Side-chain swaps in a nanobody designed against TWT_455

Target, the UPF0102 protein TWT_455 of Tropheryma whipplei: MTHDVSKYALGRIAEDKACDYLSVNGYIVLDRNWYCRFGELDIIARKNGVIVAVEVKGGKRNADYPICNITVKKLSKLTFLLKAWLHENKLNEFCIDLRIDAISVTFIPELQIRHFVGIL

Starting nanobody: QVQLQESGGGLVQAGGSLRLSCAASGTTSSNSIGGWYRQAPGKQREWVAGINGGGTTNYADFVKGRFTISRDNAKNTVFLQMNSLKPEDTAVYYCNRLYLDGGTLIFPWGKGTQVTVSS

Structure prediction before any mutation:
């Protein structure tokens, strides 16, 4: 990815690859790029009765390994945002199992997708 | 117990338009999440568009600018307006909804409606 690829375009491509990966692995995407005044969520999906917020990290090179620095603070924010998404959708967190996952997507030397299930 | 019925599919020439409807019957939760998915022969079912409980819409990149999802809460119906159709849009289109019923999360699917786009 050397010509005309912006950081925004790389992130969008990575998110699309993550959605394809999730679909192949039995997840049903419910929402993408949801935002509110407190932040945003990349992908919200469902599998086996669990609603999962999936944080997507894209990187150009496999050596960049973009997922390895997700902090406890970031995890807490993602959890808060997922509960806010539930509220907007008239869903109740006390009746629904929630999970935070991460997916990293890198492109060079070849497409690599890594899925980290249940990082919270 | 919600039942979903898709309608509005059919055969259309490339460049044409169709409007799909997904009517919900039975006990429903208005403002539930609605989604459209499609499945071509030999391929995985893929997400096309969604409308959340707050009315926010989102689309897969391969349909952005051509398809529009909308909802009529009075009729408990979710629509997909499909413009500038291409042969690669040929698929069975499914709708779903996600809502709570008595504390239980319900995720019904429709039976699907065939869309065929001829070149």
């Amino acid at each position: 990815m050397t010509h005309d690829v912006s950081k925004y375009a790389l992130g969008r491509i990575a998110e699309d690859k993550a959605c394809d990966y999730l679909s192949v692995n039995g997840y049903i995407v419910l929402d993408r790029n949801w935002y509110c005044r407190f932040g945003e969520l990349d992908i919200i999906a469902r599998k086996n009765g669990v609603i999962v917020a999936v944080e997507v990290k894209g990187g150009k090179r496999n050596a960049d390994y973009p997922i390895c620095n997700i902090t406890v603070k970031k995890l807490s924010k993602l959890t808060f945002l997922l509960k806010a998404w539930l509220h907007e959708n008239k869903l109740n967190e006390f009746c629904i199992d929630l999970r935070i996952d991460a997916i990293s997507v890198t492109f060079i030397p070849e497409l690599q997708i890594r899925h980290f299930v249940g990082i919270l | 117990q919600v039942q979903l019925q898709e309608s509005g599919g059919g055969l259309v020439q490339a460049g044409g338009s169709l409007r799909l409807s997904c009517a919900a019957s039975g006990t429903t939760s208005s403002n539930s999440i609605g989604g459209w998915y499609r499945q071509a022969p030999g391929k995985q079912r893929e997400w096309v568009a969604g409308i959340n409980g707050g009315g926010t819409t989102n689309y897969a990149d391969f349909v952005k600018g051509r398809f529009t999802i909308s909802r009529d809460n009075a009729k408990n119906t979710v629509f997909l307006q499909m413009n500038s159709l291409k042969p690669e849009d040929t698929a069975v289109y499914y709708c779903n909804r996600l809502y709570l019923d008595g504390g239980t999360l319900i995720f019904p699917w429709g039976k699907g409606t065939q869309v065929t786009v001829s070149s």

The site combines a strand surface (target residues 28 to 34, Arg46 and Ile51), a helix bearing Trp85, Glu88 and Asn89, and the following loop out to Ile96. The nanobody meets it with all three CDRs and part of its framework. Numbering runs sequentially along each chain rather than by an antibody scheme. All structures and binding effects are computed, not measured. Each mutant is compared with the parent, the best design up to that point, and swaps always refer to the nanobody.

Gly54Phe/Tyr99Asn alters CDR2 and CDR3 residues that only graze target Glu88 and Leu91, respectively. Predicted affinity is lower. No reliable pose emerges, and either the bulk added at 54 or the ring lost at 99 could be responsible.

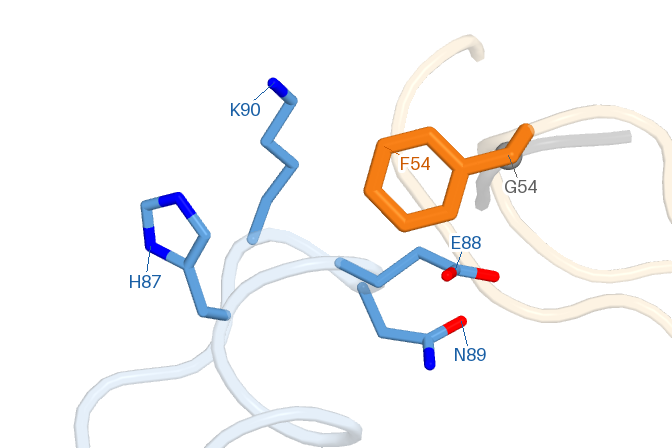
Gly54Phe overlaid on the parent's pose near target His87 to Lys90, with the old residue gray, the new one orange and the target blue. Only one of the repeated predictions is pictured each time, with dashes for its possible hydrogen bonds; the text counts only contacts that most of the models share.

Leu105Phe replaces a CDR3 leucine that rests on target Ile51 and Ile96. Predicted binding is weaker, and the placement of the nanobody becomes uncertain. Both side chains are hydrophobic, so the rigid ring may simply be the wrong shape for this patch.

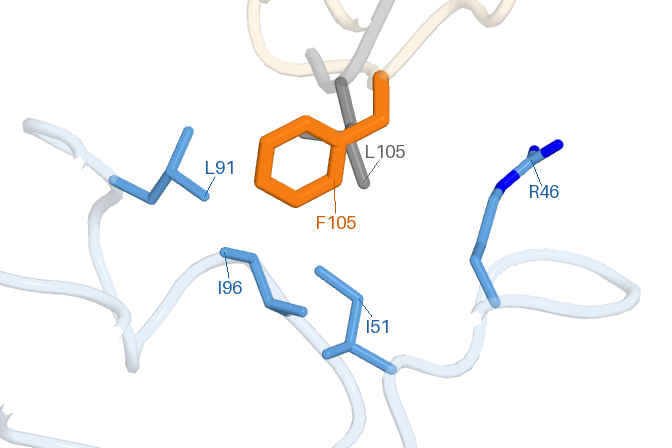
Leu105Phe with target Arg46, Ile51, Leu91 and Ile96.

Asn52Leu/Leu105Met changes the same leucine, along with a CDR2 asparagine that hydrogen-bonds to target Asp31 and Glu88. The pair is expected to hurt. The model gives no dependable pose. Leucine cannot donate side-chain hydrogen bonds to the two carboxylates, a plausible cost, though the methionine may contribute.

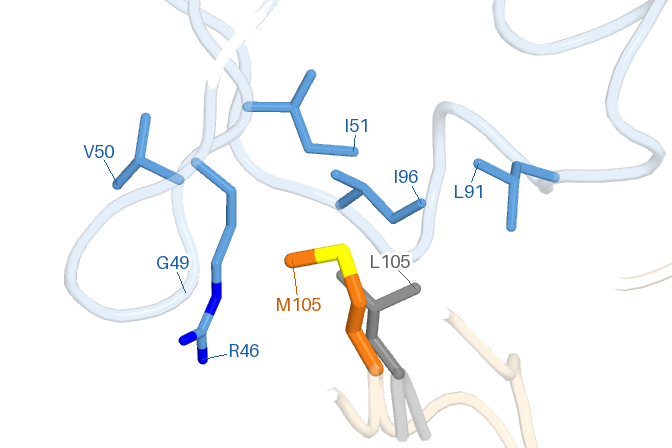
Leu105Met with target Arg46, Ile51, Leu91 and Ile96.

Ile33Leu moves the branch point of a CDR1 side chain that lies against target Trp85 and Asn89. Predicted affinity is much higher, and the mutant becomes the parent. Leu33 keeps both contacts and also reaches target Leu30. Nearby, nanobody Gly54 gains a backbone hydrogen bond with target Glu88, and nanobody Asn52 and Leu98 pack against target Glu88 and Leu91, respectively, while nanobody Leu100 leaves target Asn92. Branching farther from the backbone probably lets the side chain fill the space between strand and helix and seats its neighbors better.

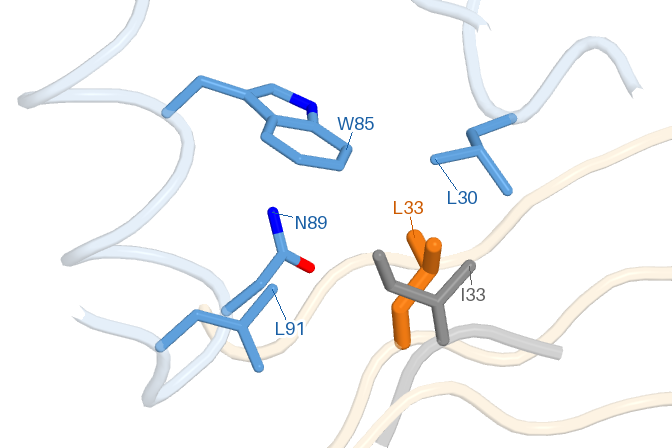
Ile33Leu with target Leu30, Trp85, Asn89 and Leu91.

Asn31Asp/Gly103Lys involves a CDR1 asparagine lying against target Lys90 and a CDR3 glycine that brushes target Cys95. Predicted binding is essentially unchanged, so the parent stays. Asp31 of the nanobody forms a salt bridge with Lys90, and Lys103 packs against Cys95. An exposed ion pair may gain little over contact with water, or the two swaps may offset each other.

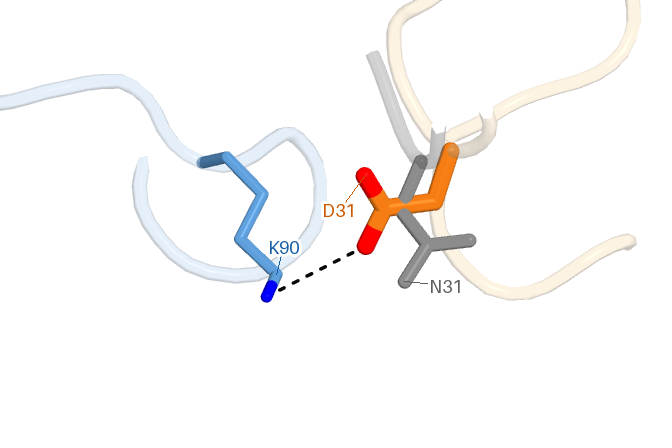
Asn31Asp with target Lys90.

Asn31Ser shortens that same neighbor of target Lys90. The predicted effect is strongly negative, and no trustworthy pose is found. Serine may be too short to keep the contact or support the CDR1 conformation, although so modest a contact hardly explains the size of the loss.

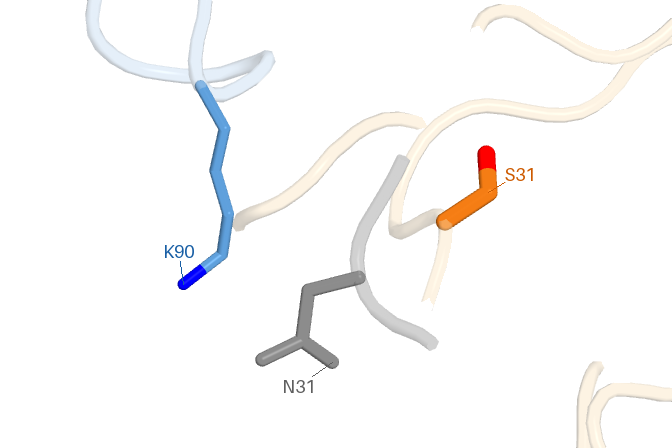
Asn31Ser overlaid on the parent's pose beside target Lys90.

Gly54Ser/Phe107Arg replaces the glycine whose backbone bonds to that of target Glu88, and a CDR3 phenylalanine that covers target Ile28, Leu30 and Arg46. Predicted binding is far weaker. The complex is not modelled reliably, but an arginine at 107 would bring its positive charge close to target Arg46, making repulsion a likely factor.

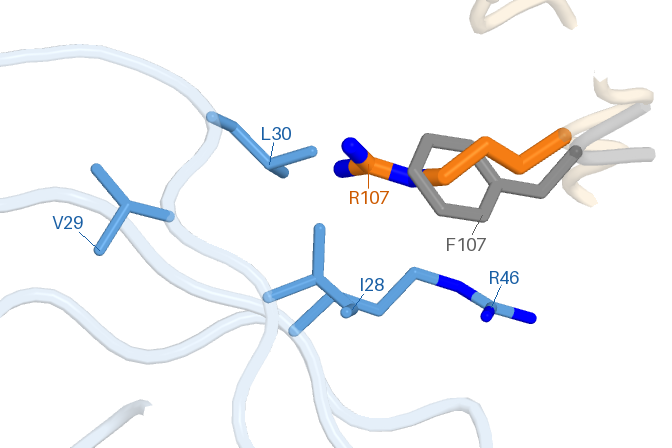
Phe107Arg overlaid on the parent's pose near target Ile28, Val29, Leu30 and Arg46.

Leu98Gly/Tyr99Lys changes adjacent CDR3 residues, the first packed against target Leu30 and Leu91, the second only skimming Leu91. This is expected to hurt badly, and the pose is left unresolved. Removing the leucine side chain would open a hydrophobic gap and loosen the loop, though the lysine's share is unknown.

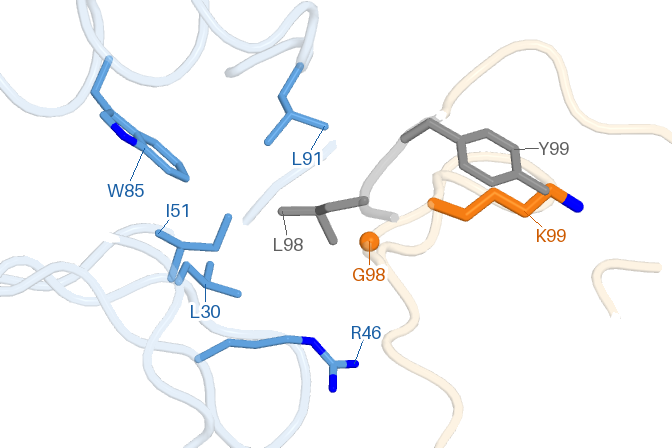
Leu98Gly/Tyr99Lys with target Leu30, Arg46, Ile51, Trp85 and Leu91.

Asn31Trp/Leu105Val swaps the asparagine at target Lys90 and the leucine that, in this parent, contacts target Arg46 and Ile96. Predicted affinity is lower. Trp31 scarcely meets Lys90, and Val105 keeps only Ile96. Nanobody Gly54 also loses its bond to target Glu88, and nanobody Leu100 its contact with Ile96. Both new residues appear to fit less closely, so neither can be singled out.

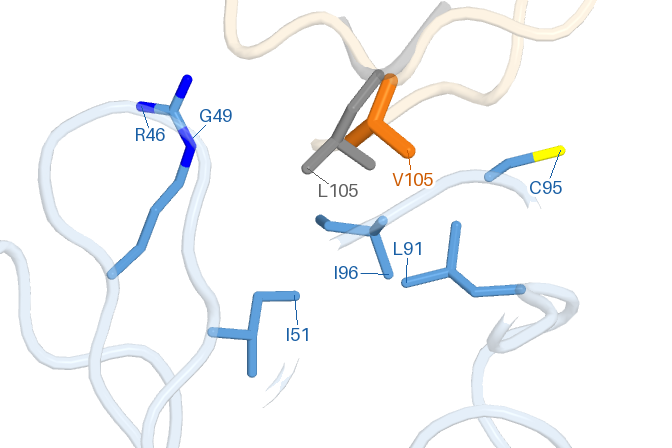
Leu105Val with target Arg46, Ile51, Leu91, Cys95 and Ile96.

Gly103Lys/Leu105Ile again alters the glycine near target Cys95 and the leucine on target Arg46 and Ile96. The predicted effect is large and negative. Lys103 hardly engages Cys95, while Ile105 trades Arg46 for target Leu91 and Cys95. Nanobody Asn52 and Gly54 lose contacts with target Glu88, and nanobody Leu98 comes off target Leu30. Since Lys103 appeared earlier in a neutral mutant, suspicion falls on the isoleucine, whose branching next to the backbone may shift CDR3.

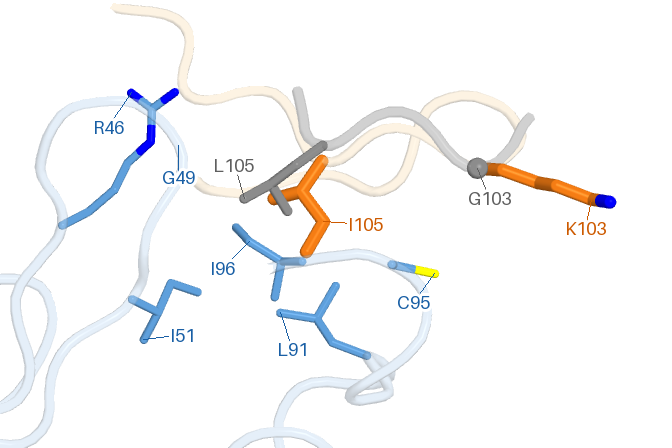
Gly103Lys/Leu105Ile with target Arg46, Ile51, Leu91, Cys95 and Ile96.

Leu33Asn puts an amide in place of the leucine that touches target Leu30, Trp85 and Asn89. Predicted affinity is much lower, with no credible pose. Asparagine resembles leucine in outline, so the site probably requires hydrophobicity as well as shape.

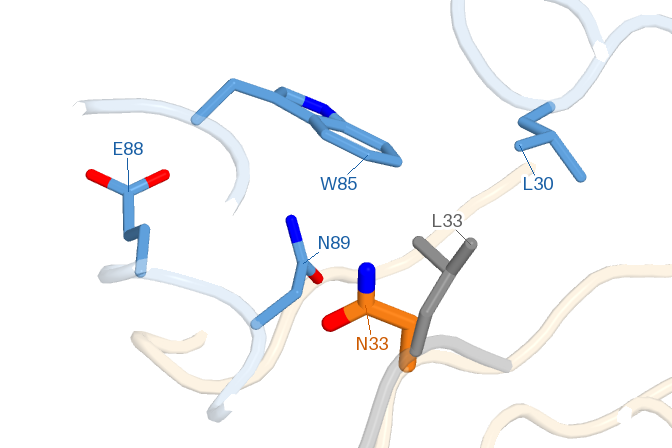
Leu33Asn overlaid on the parent's pose near target Leu30, Trp85, Glu88 and Asn89.

Gly53Thr/Asn58Met makes two swaps in CDR2. The glycine's backbone hydrogen-bonds to target Glu88 and Asn89, and the asparagine lies loosely along target Asp31 to Trp34. Much weaker binding is predicted, and the docking is uncertain. Threonine could crowd the close backbone approach at 53, but its effect cannot be separated from the methionine's.

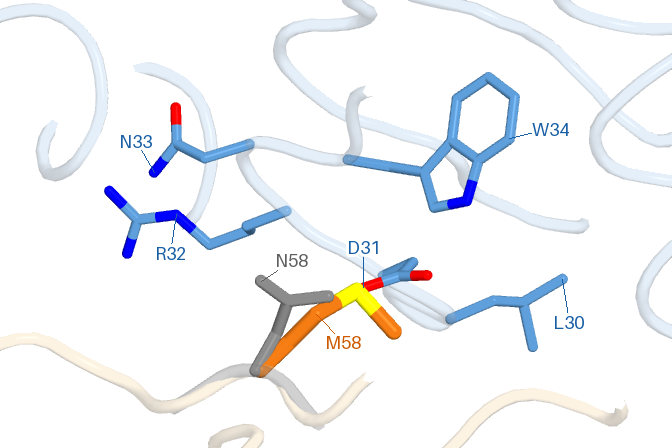
Asn58Met overlaid on the parent's pose near target Leu30 to Trp34.

Leu100Val trims a CDR3 leucine nestled against target Leu91, Cys95 and Ile96. The swap is expected to hurt severely. No firm pose is obtained, but valine presumably falls short of this hydrophobic loop surface.

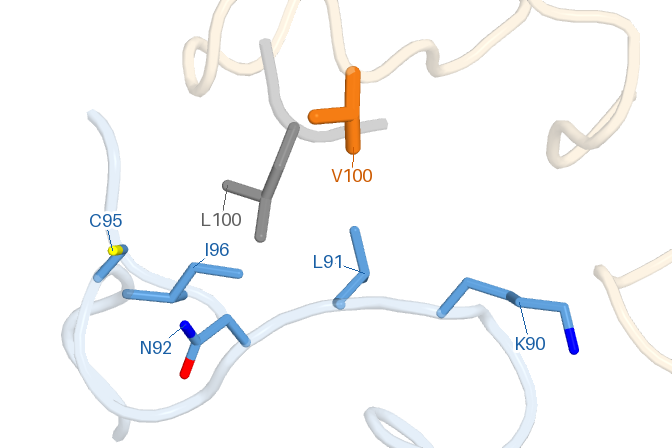
Leu100Val with target Lys90, Leu91, Asn92, Cys95 and Ile96.

Ser32Gln/Asn58Thr replaces two lightly engaged residues, the serine in CDR1 near target Asn89 and the asparagine beside target Asp31 to Trp34. Predicted affinity is far lower, and the pose cannot be trusted. These faint contacts do not account for the result.

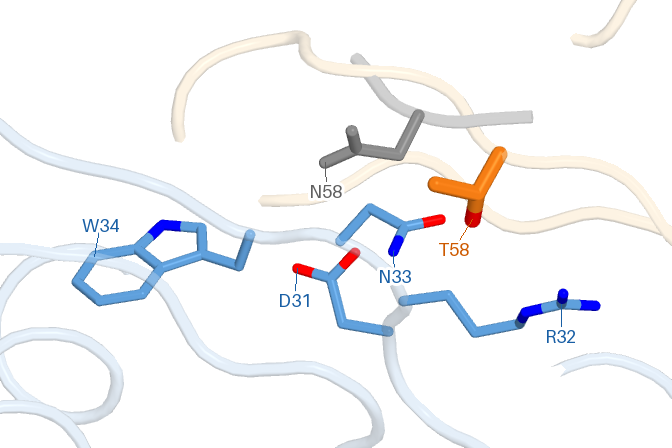
Asn58Thr with target Asp31, Arg32, Asn33 and Trp34.

Leu98Val shortens the leucine that spans target Leu30 and Leu91. Binding is predicted to be much weaker, again without a reliable pose. This single swap suggests that hydrophobicity is not enough at 98 and that leucine's reach matters, consistent with the earlier glycine mutant.

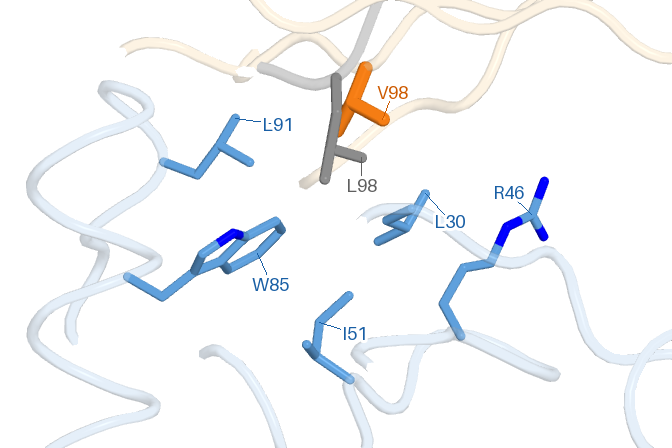
Leu98Val with target Leu30, Arg46, Ile51, Trp85 and Leu91.

Gly54Ser/Phe107Glu revisits the glycine bonded to target Glu88 and the phenylalanine on target Ile28, Leu30 and Arg46. The predicted effect is positive, and both swaps pass into the new parent. Glu107 forms a salt bridge with Arg46 and still touches Ile28, while nanobody Leu98 shifts from target Leu91 to Arg46. Ser54 only grazes Glu88, and nanobody Gly53 loses its bond to target Asn89. This mutant differs from Gly54Ser/Phe107Arg only at 107, so that position accounts for the gap between them, most likely through its charge.

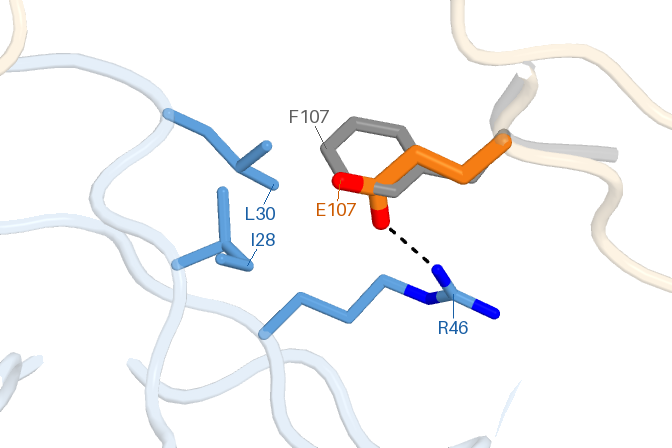
Phe107Glu with target Ile28, Leu30 and Arg46.

Asn52Arg/Ser54Gly replaces the asparagine, now hydrogen-bonded to the backbone of target Glu88, and restores glycine where serine skims that same residue. Predicted binding is much stronger, and this mutant becomes the parent. Arg52 forms a salt bridge with target Asp31, hydrogen-bonds to the backbone of target Arg32, and lies against target Trp34 and Glu88. Nanobody Gly54 and Gly53 regain their bonds to target Glu88 and Asn89, and nanobody Thr56 adds one to Glu88, although nanobody Asn58 gives up a bond to Asp31. A long cationic side chain seems well suited to this acidic spot, but the restored glycine may share the credit.

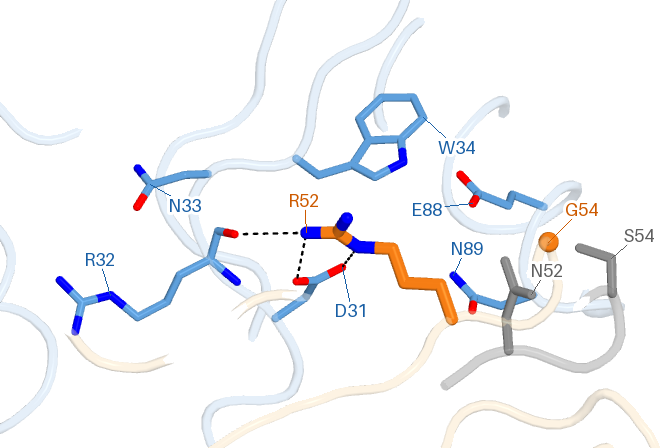
Asn52Arg/Ser54Gly with target Asp31 to Trp34, Glu88 and Asn89.

Ser29Asp/Gly54Ser changes a CDR1 serine on the fringe of target Lys90 and the glycine bonded to target Glu88. Predicted affinity is about the same, and the parent is retained. Asp29 finds no stable partner, whereas Ser54 keeps the backbone bond and adds another hydrogen bond to Glu88. Serine thus appears tolerated at 54, which points to Arg52 as the main source of the preceding gain.

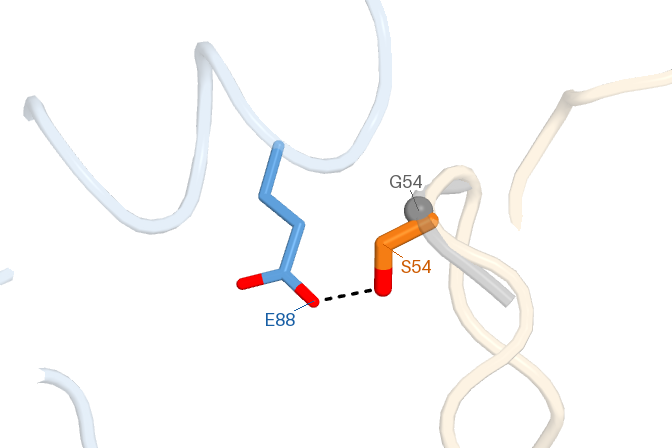
Gly54Ser with target Glu88.

The best design overall is Ile33Leu/Asn52Arg/Phe107Glu, which has a confidently modelled interface and much higher predicted affinity than the starting nanobody.

Final nanobody: QVQLQESGGGLVQAGGSLRLSCAASGTTSSNSLGGWYRQAPGKQREWVAGIRGGGTTNYADFVKGRFTISRDNAKNTVFLQMNSLKPEDTAVYYCNRLYLDGGTLIEPWGKGTQVTVSS

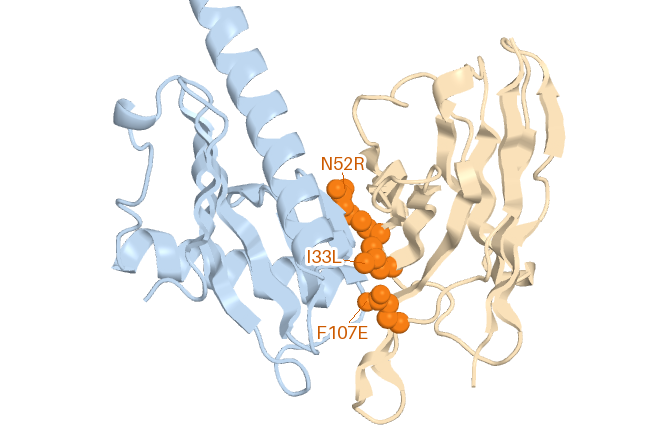
The final complex, with the target pale blue, the nanobody pale orange and side chains that differ from the start as orange spheres.

The predictions favor a hydrophobic center built from nanobody leucines: Leu33 against target Leu30 and Trp85, Leu98 against Leu30 and Leu91, Leu100 against Leu91, Cys95 and Ile96, and Leu105 against Arg46, Ile51 and Ile96. Around it they favor matched charges, with nanobody Arg52 at target Asp31 and nanobody Glu107 at target Arg46. Small residues suit the CDR2 turn beside target Glu88 and Asn89, with glycine at 53 and glycine or serine at 54. Nanobody position 31 accepts asparagine or, apparently, aspartate beside target Lys90. Nanobody framework residues Tyr37, Trp47 and Trp109 cover the target strand around Ile28 and Val29, but were never varied.

The predictions argue against shortening the four leucines, branching them next to the backbone or making them polar, and against an aromatic ring at 105, serine at 31 or a positive charge facing target Arg46. Extra contacts at the rim, even a salt bridge to target Lys90, bring no evident predicted benefit.